Editing a minibinder against an Acidiphilium XRE family antidote protein

The target was a putative plasmid maintenance system antidote protein of the XRE family, from Acidiphilium.

Target sequence: MMNNPPHPGELLREDVIGELGLSVTEAAQRLAMSRAALSRVLNARAAISPDLAIRLEQAGVSTAQAWLGMQANYDLWLARQHQQPPVRRFQENAA

Starting binder sequence: MSEEEEAREYFRNAFEFLMDAAALITRARAEKLGLSPGEEAELAREVYEKALRRYREYYEEAF

Co-folded model of the target and the binder:
């Protein structure tokens, strides 16, 4: 069972921006977004949006689909860490 | 899709990301430093080795 996958923003922060020696301000400028918006993603306070995923691909890092796939899997993992309310099946023959 | 299948997909994407990032970092640094092809090959080895360590760290923290 997967126990604690990193938020994709951590990979972006540590393994691209940090490795290239860019400041958050410089990275935000290259990605055509505000520093504040990028900072929220890098600190796992916002998801990688489809717009950002496309810009990352254009900037030369992976594909938009890979970024969105990682985000979706992280979001599902996070949602599974808490109990959901009772849900009735759409198929009622089991009831 | 099972939790195991979702984890495999996540880490497949993360692996591809880290390899793409390693290639980008190698080229960016080689251009900045004016490296010869042999020097760039040595840099690439170091950058790719680091990327594989980062992948393993992410994987081990998750399992």
């Amino acid at each position: 069972m997967m126990n604690n996958p990193p938020h994709p923003g951590e990979l972006l922060r540590e393994d691209v921006i940090g490795e290239l020696g860019l400041s958050v301000t410089e990275a935000a400028q290259r990605l055509a977004m505000s520093r504040a918006a990028l900072s929220r993603v890098l600190n796992a306070r916002a998801a990688i949006s489809p717009d950002l995923a496309i810009r990352l691909e254009q900037a030369g890092v992976s594909t938009a689909q890979a970024w969105l796939g990682m985000q979706a899997n992280y979001d599902l993992w996070l949602a599974r860490q808490h109990q959901q309310p009772p849900v009735r099946r759409f198929q009622e023959n089991a009831a | 899709m099972s939790e195991e299948e979702e984890a495999r997909e996540y880490f497949r994407n993360a692996f591809e990301f880290l390899m793409d990032a390693a290639a980008l970092i190698t080229r960016a640094r080689a251009e900045k430093l004016g490296l010869s092809p042999g020097e760039e090959a040595e840099l690439a080895r170091e950058v790719y080795e680091k990327a594989l360590r980062r992948y393993r760290e992410y994987y081990e923290e998750a399992f």

All structures and all gains or losses in binding were computed predictions, and none was checked by measurement.

Step 1 made the edit Y58->N in the binder's second helix, where the tyrosine lay against target P6, L11 and D15 and hydrogen-bonded to D15. Predicted binding was greatly reduced, and the starting design remained the parent. The variant could not be placed reliably on the target, so no contacts were available to explain the loss.

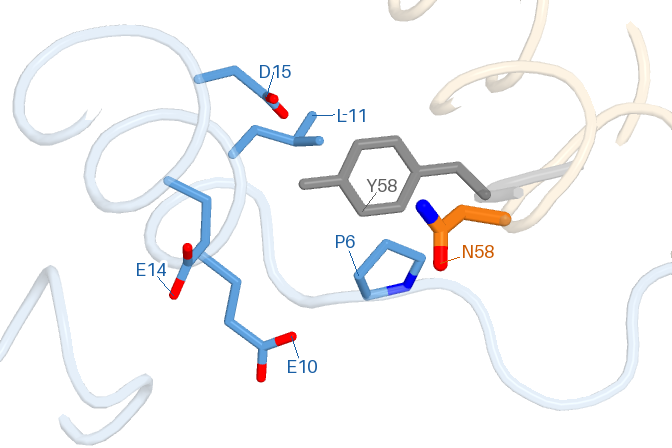
Binder edit Y58->N, with the old side chain gray, the new one orange, and target residues including P6, L11 and D15 blue. These views use one predicted model apiece and draw its polar contacts as dashes; a bond that most other predictions lack is treated as absent in the text.

Step 2 tried F17->M in the first helix, replacing a ring that touched target L11, D15, V16, V61, S62 and W67. The variant far outperformed the parent in silico and took its place. Methionine kept L11, V61, S62 and W67, gave up D15 and V16, and reached target M70, while binder L24 met target L20. A flexible nonpolar chain probably fitted this largely hydrophobic patch better than a rigid ring.

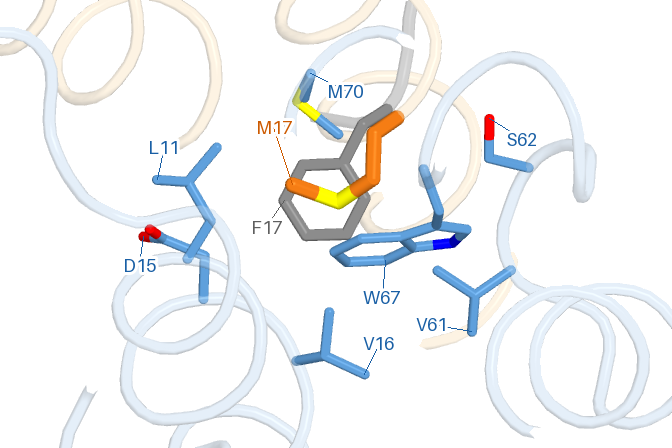
Binder edit F17->M among target L11, V61, W67 and M70.

In step 3, E6->R reversed the charge of a first-helix residue salt-bridged to target R80. Predicted binding was essentially unchanged, and the parent was kept. The arginine sat near the like charge of R80, suggesting that the original bridge contributed little.

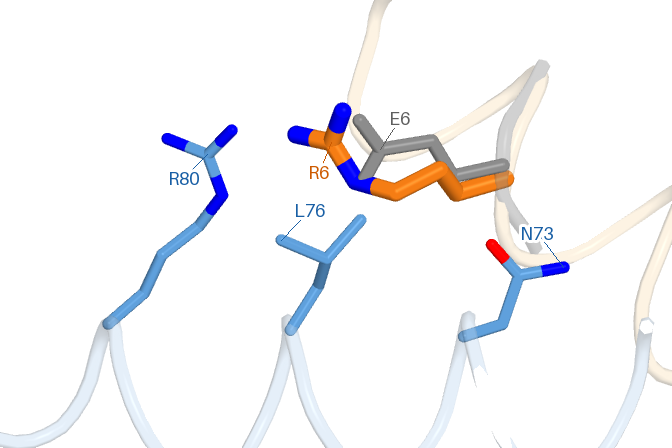
Binder edit E6->R near target N73, L76 and R80.

Step 4 combined E9->N/R54->E. Binder E9 in the first helix only grazed target N73, while R54 in the second formed a salt bridge with target D15. The pair was far inferior by the score and yielded no dependable model of the complex. Placing an acid beside D15 may have caused repulsion, but neither edit was tested alone.

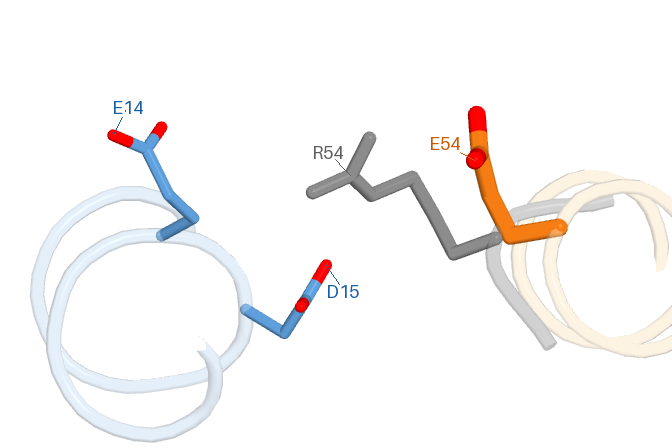
Binder edit R54->E, overlaid on the parent's pose, near target E14 and D15.

Step 5 made K50->H in the second helix, where lysine rested on target E19 and formed a salt bridge with it. The variant matched the parent in silico and was not adopted. Histidine hydrogen-bonded to E19, so one polar contact apparently substituted for another.

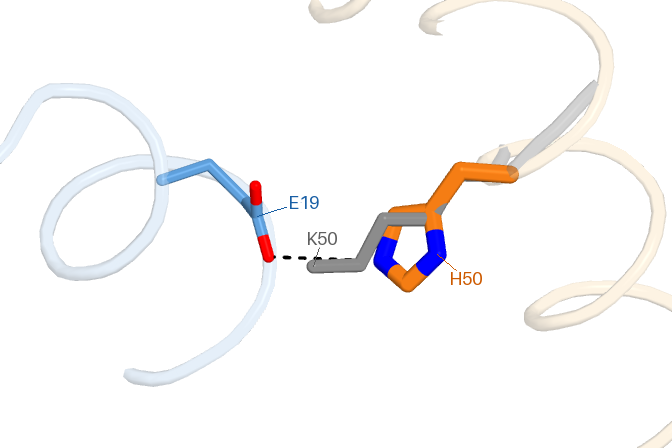
Binder edit K50->H beside target E19.

Step 6, Y58->Q, returned to the tyrosine covering target P6, L11 and D15. Predicted binding was reduced. Glutamine retained only P6, and binder F63 lost target M1 and M2, although binder R54 gained a salt bridge to target E14. In this parent, the new bridge apparently did not offset the lost packing and hydrogen bond.

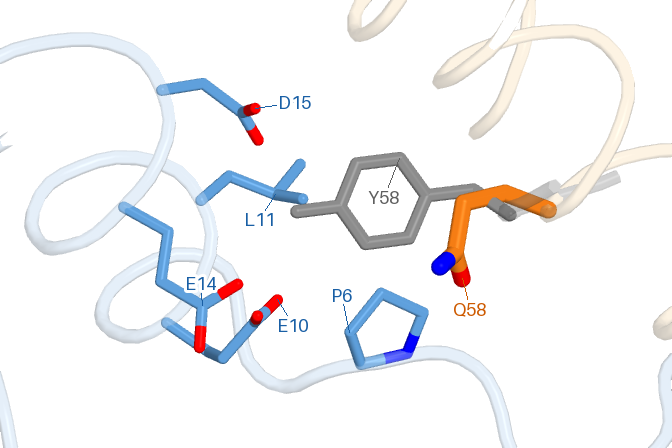
Binder edit Y58->Q near target P6, L11, E14 and D15.

In step 7, I25->K replaced a first-helix isoleucine that leaned on target E19 and L20. The variant underperformed by a wide margin in silico. Lysine formed a salt bridge with E19 but left L20, as did binder L24, and binder R29 lost its hydrogen bond to the E19 backbone. Nonpolar coverage of L20 likely mattered more than another charge pair.

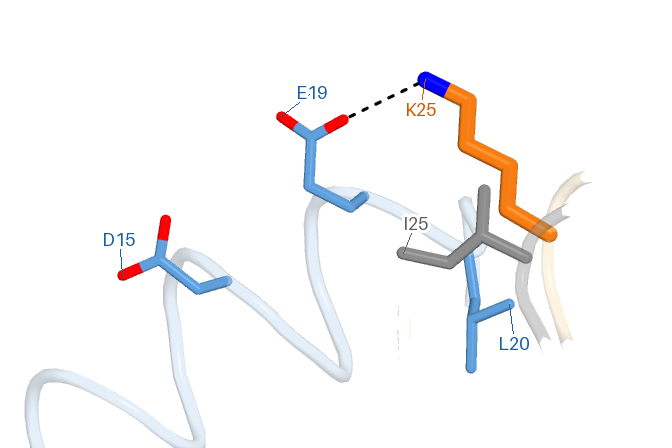
Binder edit I25->K near target D15, E19 and L20.

Step 8 introduced N13->F in the first helix, where asparagine touched target A66 and M70. Predicted binding was improved, and this variant became the parent. Phenylalanine kept both contacts and added target G69, whose lack of a side chain probably left room for the ring against the helix. Binder M1 also gained a backbone hydrogen bond to target R80, and binder E3 reached target W77 and Q81, though some contacts elsewhere were lost.

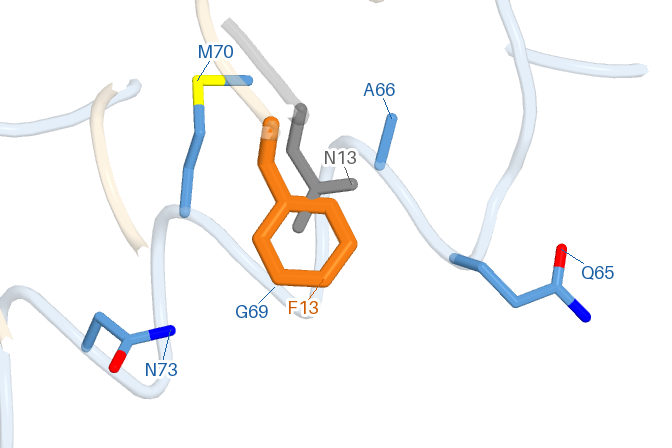
Binder edit N13->F beside target A66, G69 and M70.

Step 9 applied M17->Q to the methionine lying against target L11, S62, W67 and M70. By the score, the result was far inferior. Glutamine still touched L11, W67 and M70 and hydrogen-bonded to the backbone of target A66. That bond probably could not repay the cost of taking an amide out of water and into nonpolar surroundings.

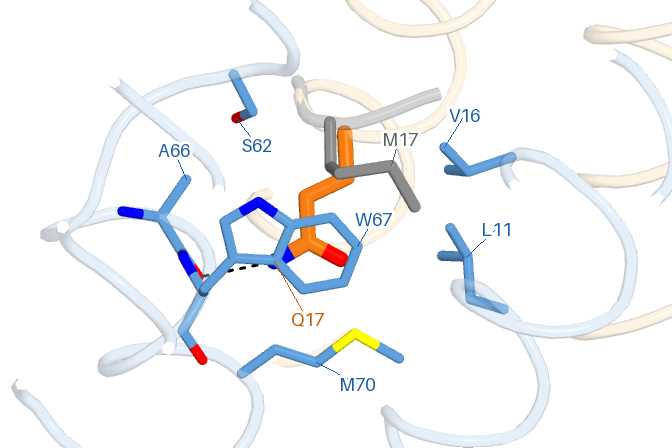
Binder edit M17->Q among target L11, A66, W67 and M70.

Step 10 paired E6->D/Y10->H in the first helix. Binder E6 touched target L76 and bridged to R80, while binder Y10 contacted target P5, P6, P8, M70 and Y74 and hydrogen-bonded to the P6 backbone. Predicted binding held about level, and the parent stayed. Aspartate kept the salt bridge, and histidine kept the backbone bond and contacts with P6, M70 and Y74, which may explain the tolerance.

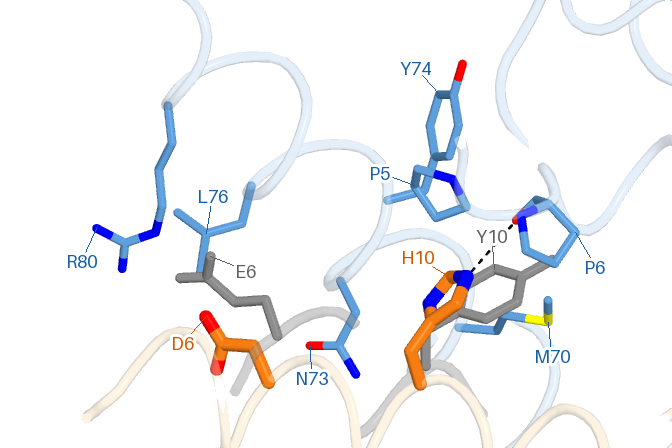
Binder edits E6->D/Y10->H near target P6, M70, Y74 and R80.

In step 11, A21->P changed a first-helix alanine that only brushed target D15, V16 and V61. Predicted binding was sharply reduced. Proline settled against V61, a contact that did not explain the drop. Because proline lacks the backbone NH needed for helical hydrogen bonding, it may have distorted the helix.

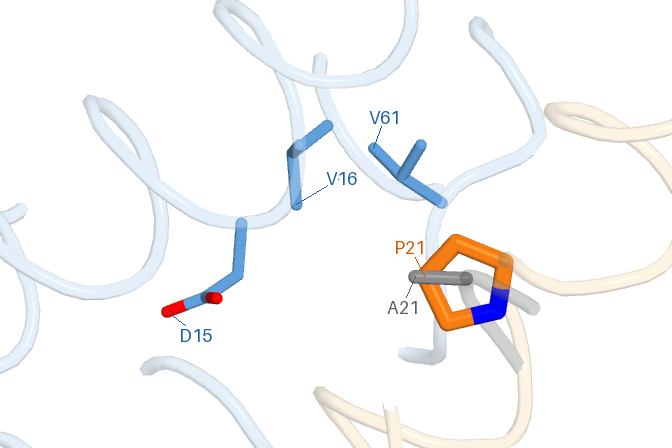
Binder edit A21->P near target D15, V16 and V61.

Step 12 made F13->S/Y58->H, changing the rings that covered target A66, G69 and M70 and target P6, L11 and D15, respectively. The variant heavily underperformed the parent in silico. Serine touched only M70, and histidine kept P6 and L11 but lost D15. Reduced packing was a plausible cause, though the share of each edit was unknown.

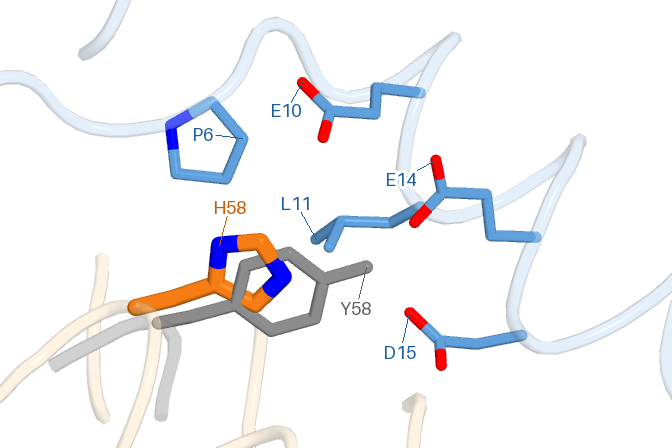
Binder edit Y58->H near target P6, L11 and D15.

Step 13 repeated Y58->N in the current parent, where tyrosine still contacted target P6, L11 and D15. The variant was inferior by the score. Asparagine merely skimmed target N3, and binder A62 lost its backbone hydrogen bond to that residue. New contacts from binder F11 to target M2, N3 and P6 apparently did not compensate.

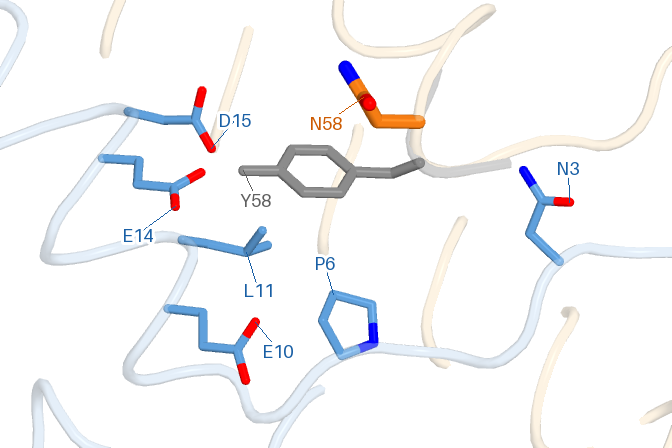
Binder edit Y58->N near target N3, P6, L11 and D15.

Step 14 combined E6->I/E61->R. Binder E6 touched target L76 and paired with R80, while E61 in the second helix made a backbone hydrogen bond to target N3. The variant was superior by the score and became the parent. Isoleucine nestled against target N73, L76, W77 and R80, and arginine kept the N3 bond while adding a salt bridge to target E10. The broader packing, the new charge pair or both could have been responsible.

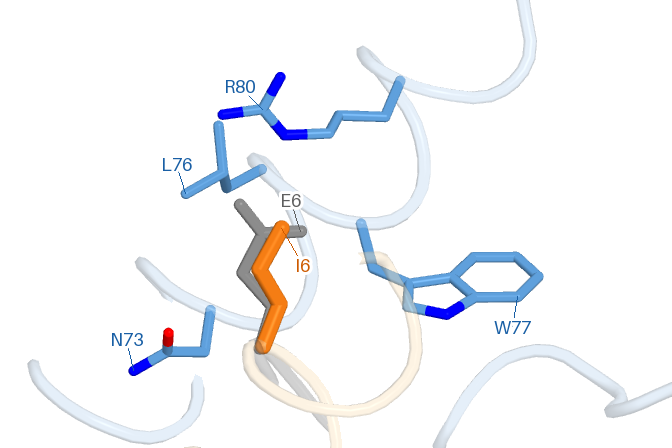
Binder edit E6->I among target N73, L76, W77 and R80.

Step 15 tried R61->Y on the arginine linked to target N3 and E10. Predicted binding was about the same, so arginine stayed. Tyrosine kept the backbone bond and lay against N3, but the E10 bridge was gone. That bridge therefore seemed replaceable.

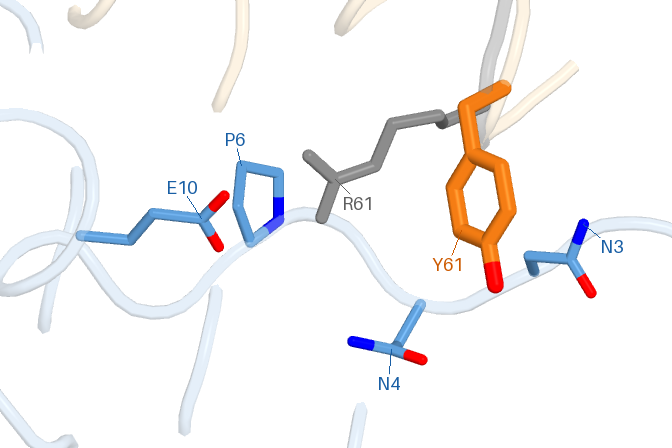
Binder edit R61->Y near target N3, N4, P6 and E10.

In step 16, F13->N/K50->H changed the ring on target A66, G69 and M70 and the lysine paired with target E19. The variant underperformed in silico. Asparagine held only A66, while histidine again hydrogen-bonded to E19. Since K50->H alone had been neutral and N13->F alone favorable in earlier parents, losing the ring was the likelier cause.

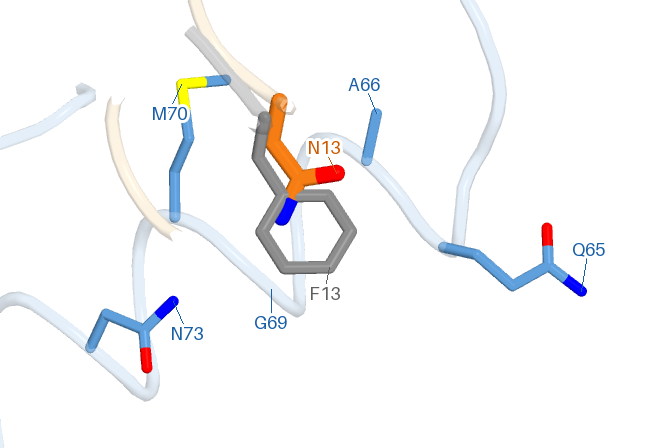
Binder edit F13->N beside target A66, G69 and M70.

Step 17 made Y58->E, where tyrosine now touched target P6, E10, L11 and D15 and hydrogen-bonded to D15. The variant was on a par with the parent by the score and was not carried forward. Glutamate touched only P6, and binder R61 lost its bridge to E10. Meanwhile binder E16 hydrogen-bonded to target T63, and binder R54 bridged to target E14. That same bridge had not rescued glutamine in step 6, so the contacts did not fully explain the result. The need for tyrosine may have depended on both the parent and the replacement.

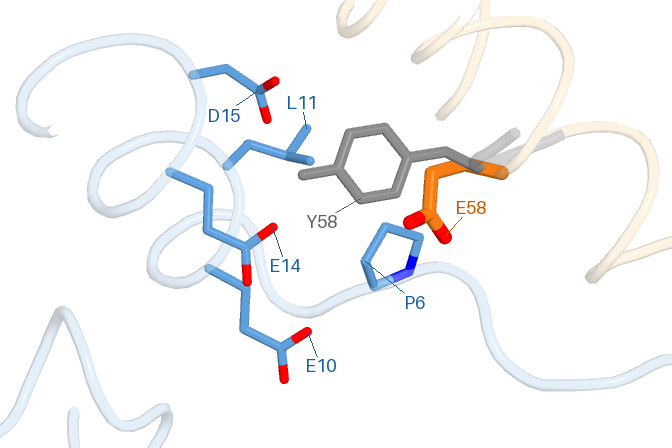
Binder edit Y58->E near target P6, E10, L11, E14 and D15.

The best design was the parent established in step 14, carrying E6->I/N13->F/F17->M/E61->R. It far outperformed the starting design in silico, and its interface was modelled with confidence.

Final binder sequence: MSEEEIAREYFRFAFEMLMDAAALITRARAEKLGLSPGEEAELAREVYEKALRRYREYYERAF

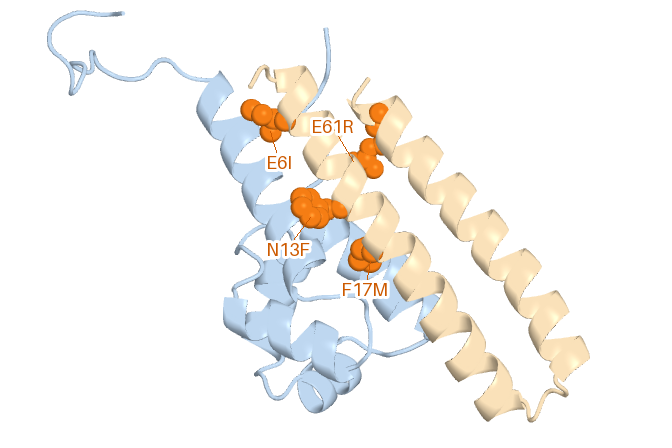
The whole final complex, with the target pale blue, the binder pale orange and the side chains that differ from the start as orange spheres.

Overall, the predictions favored nonpolar side chains along the binder's first helix: flexible methionine at 17 against target L11, W67 and M70, phenylalanine at 13 over target A66, G69 and M70, and isoleucine at 25 beside target L20. Isoleucine at binder 6 was favored together with arginine at 61, though tyrosine served about equally at 61. At binder 10, tyrosine hydrogen-bonded to the target P6 backbone, and histidine did so too in a tolerated double edit.

On the second helix, the predictions supported keeping binder R54 opposite target D15, on the evidence of a double edit only, and accepted lysine or histidine at 50 opposite target E19. Tyrosine was the safest choice at 58, although glutamate matched it in the final parent. They disfavored glutamine at 17, lysine at 25, proline at 21, small polar residues at 13 and amide side chains at 58, and a new hydrogen bond or salt bridge often failed to make up for lost nonpolar contact.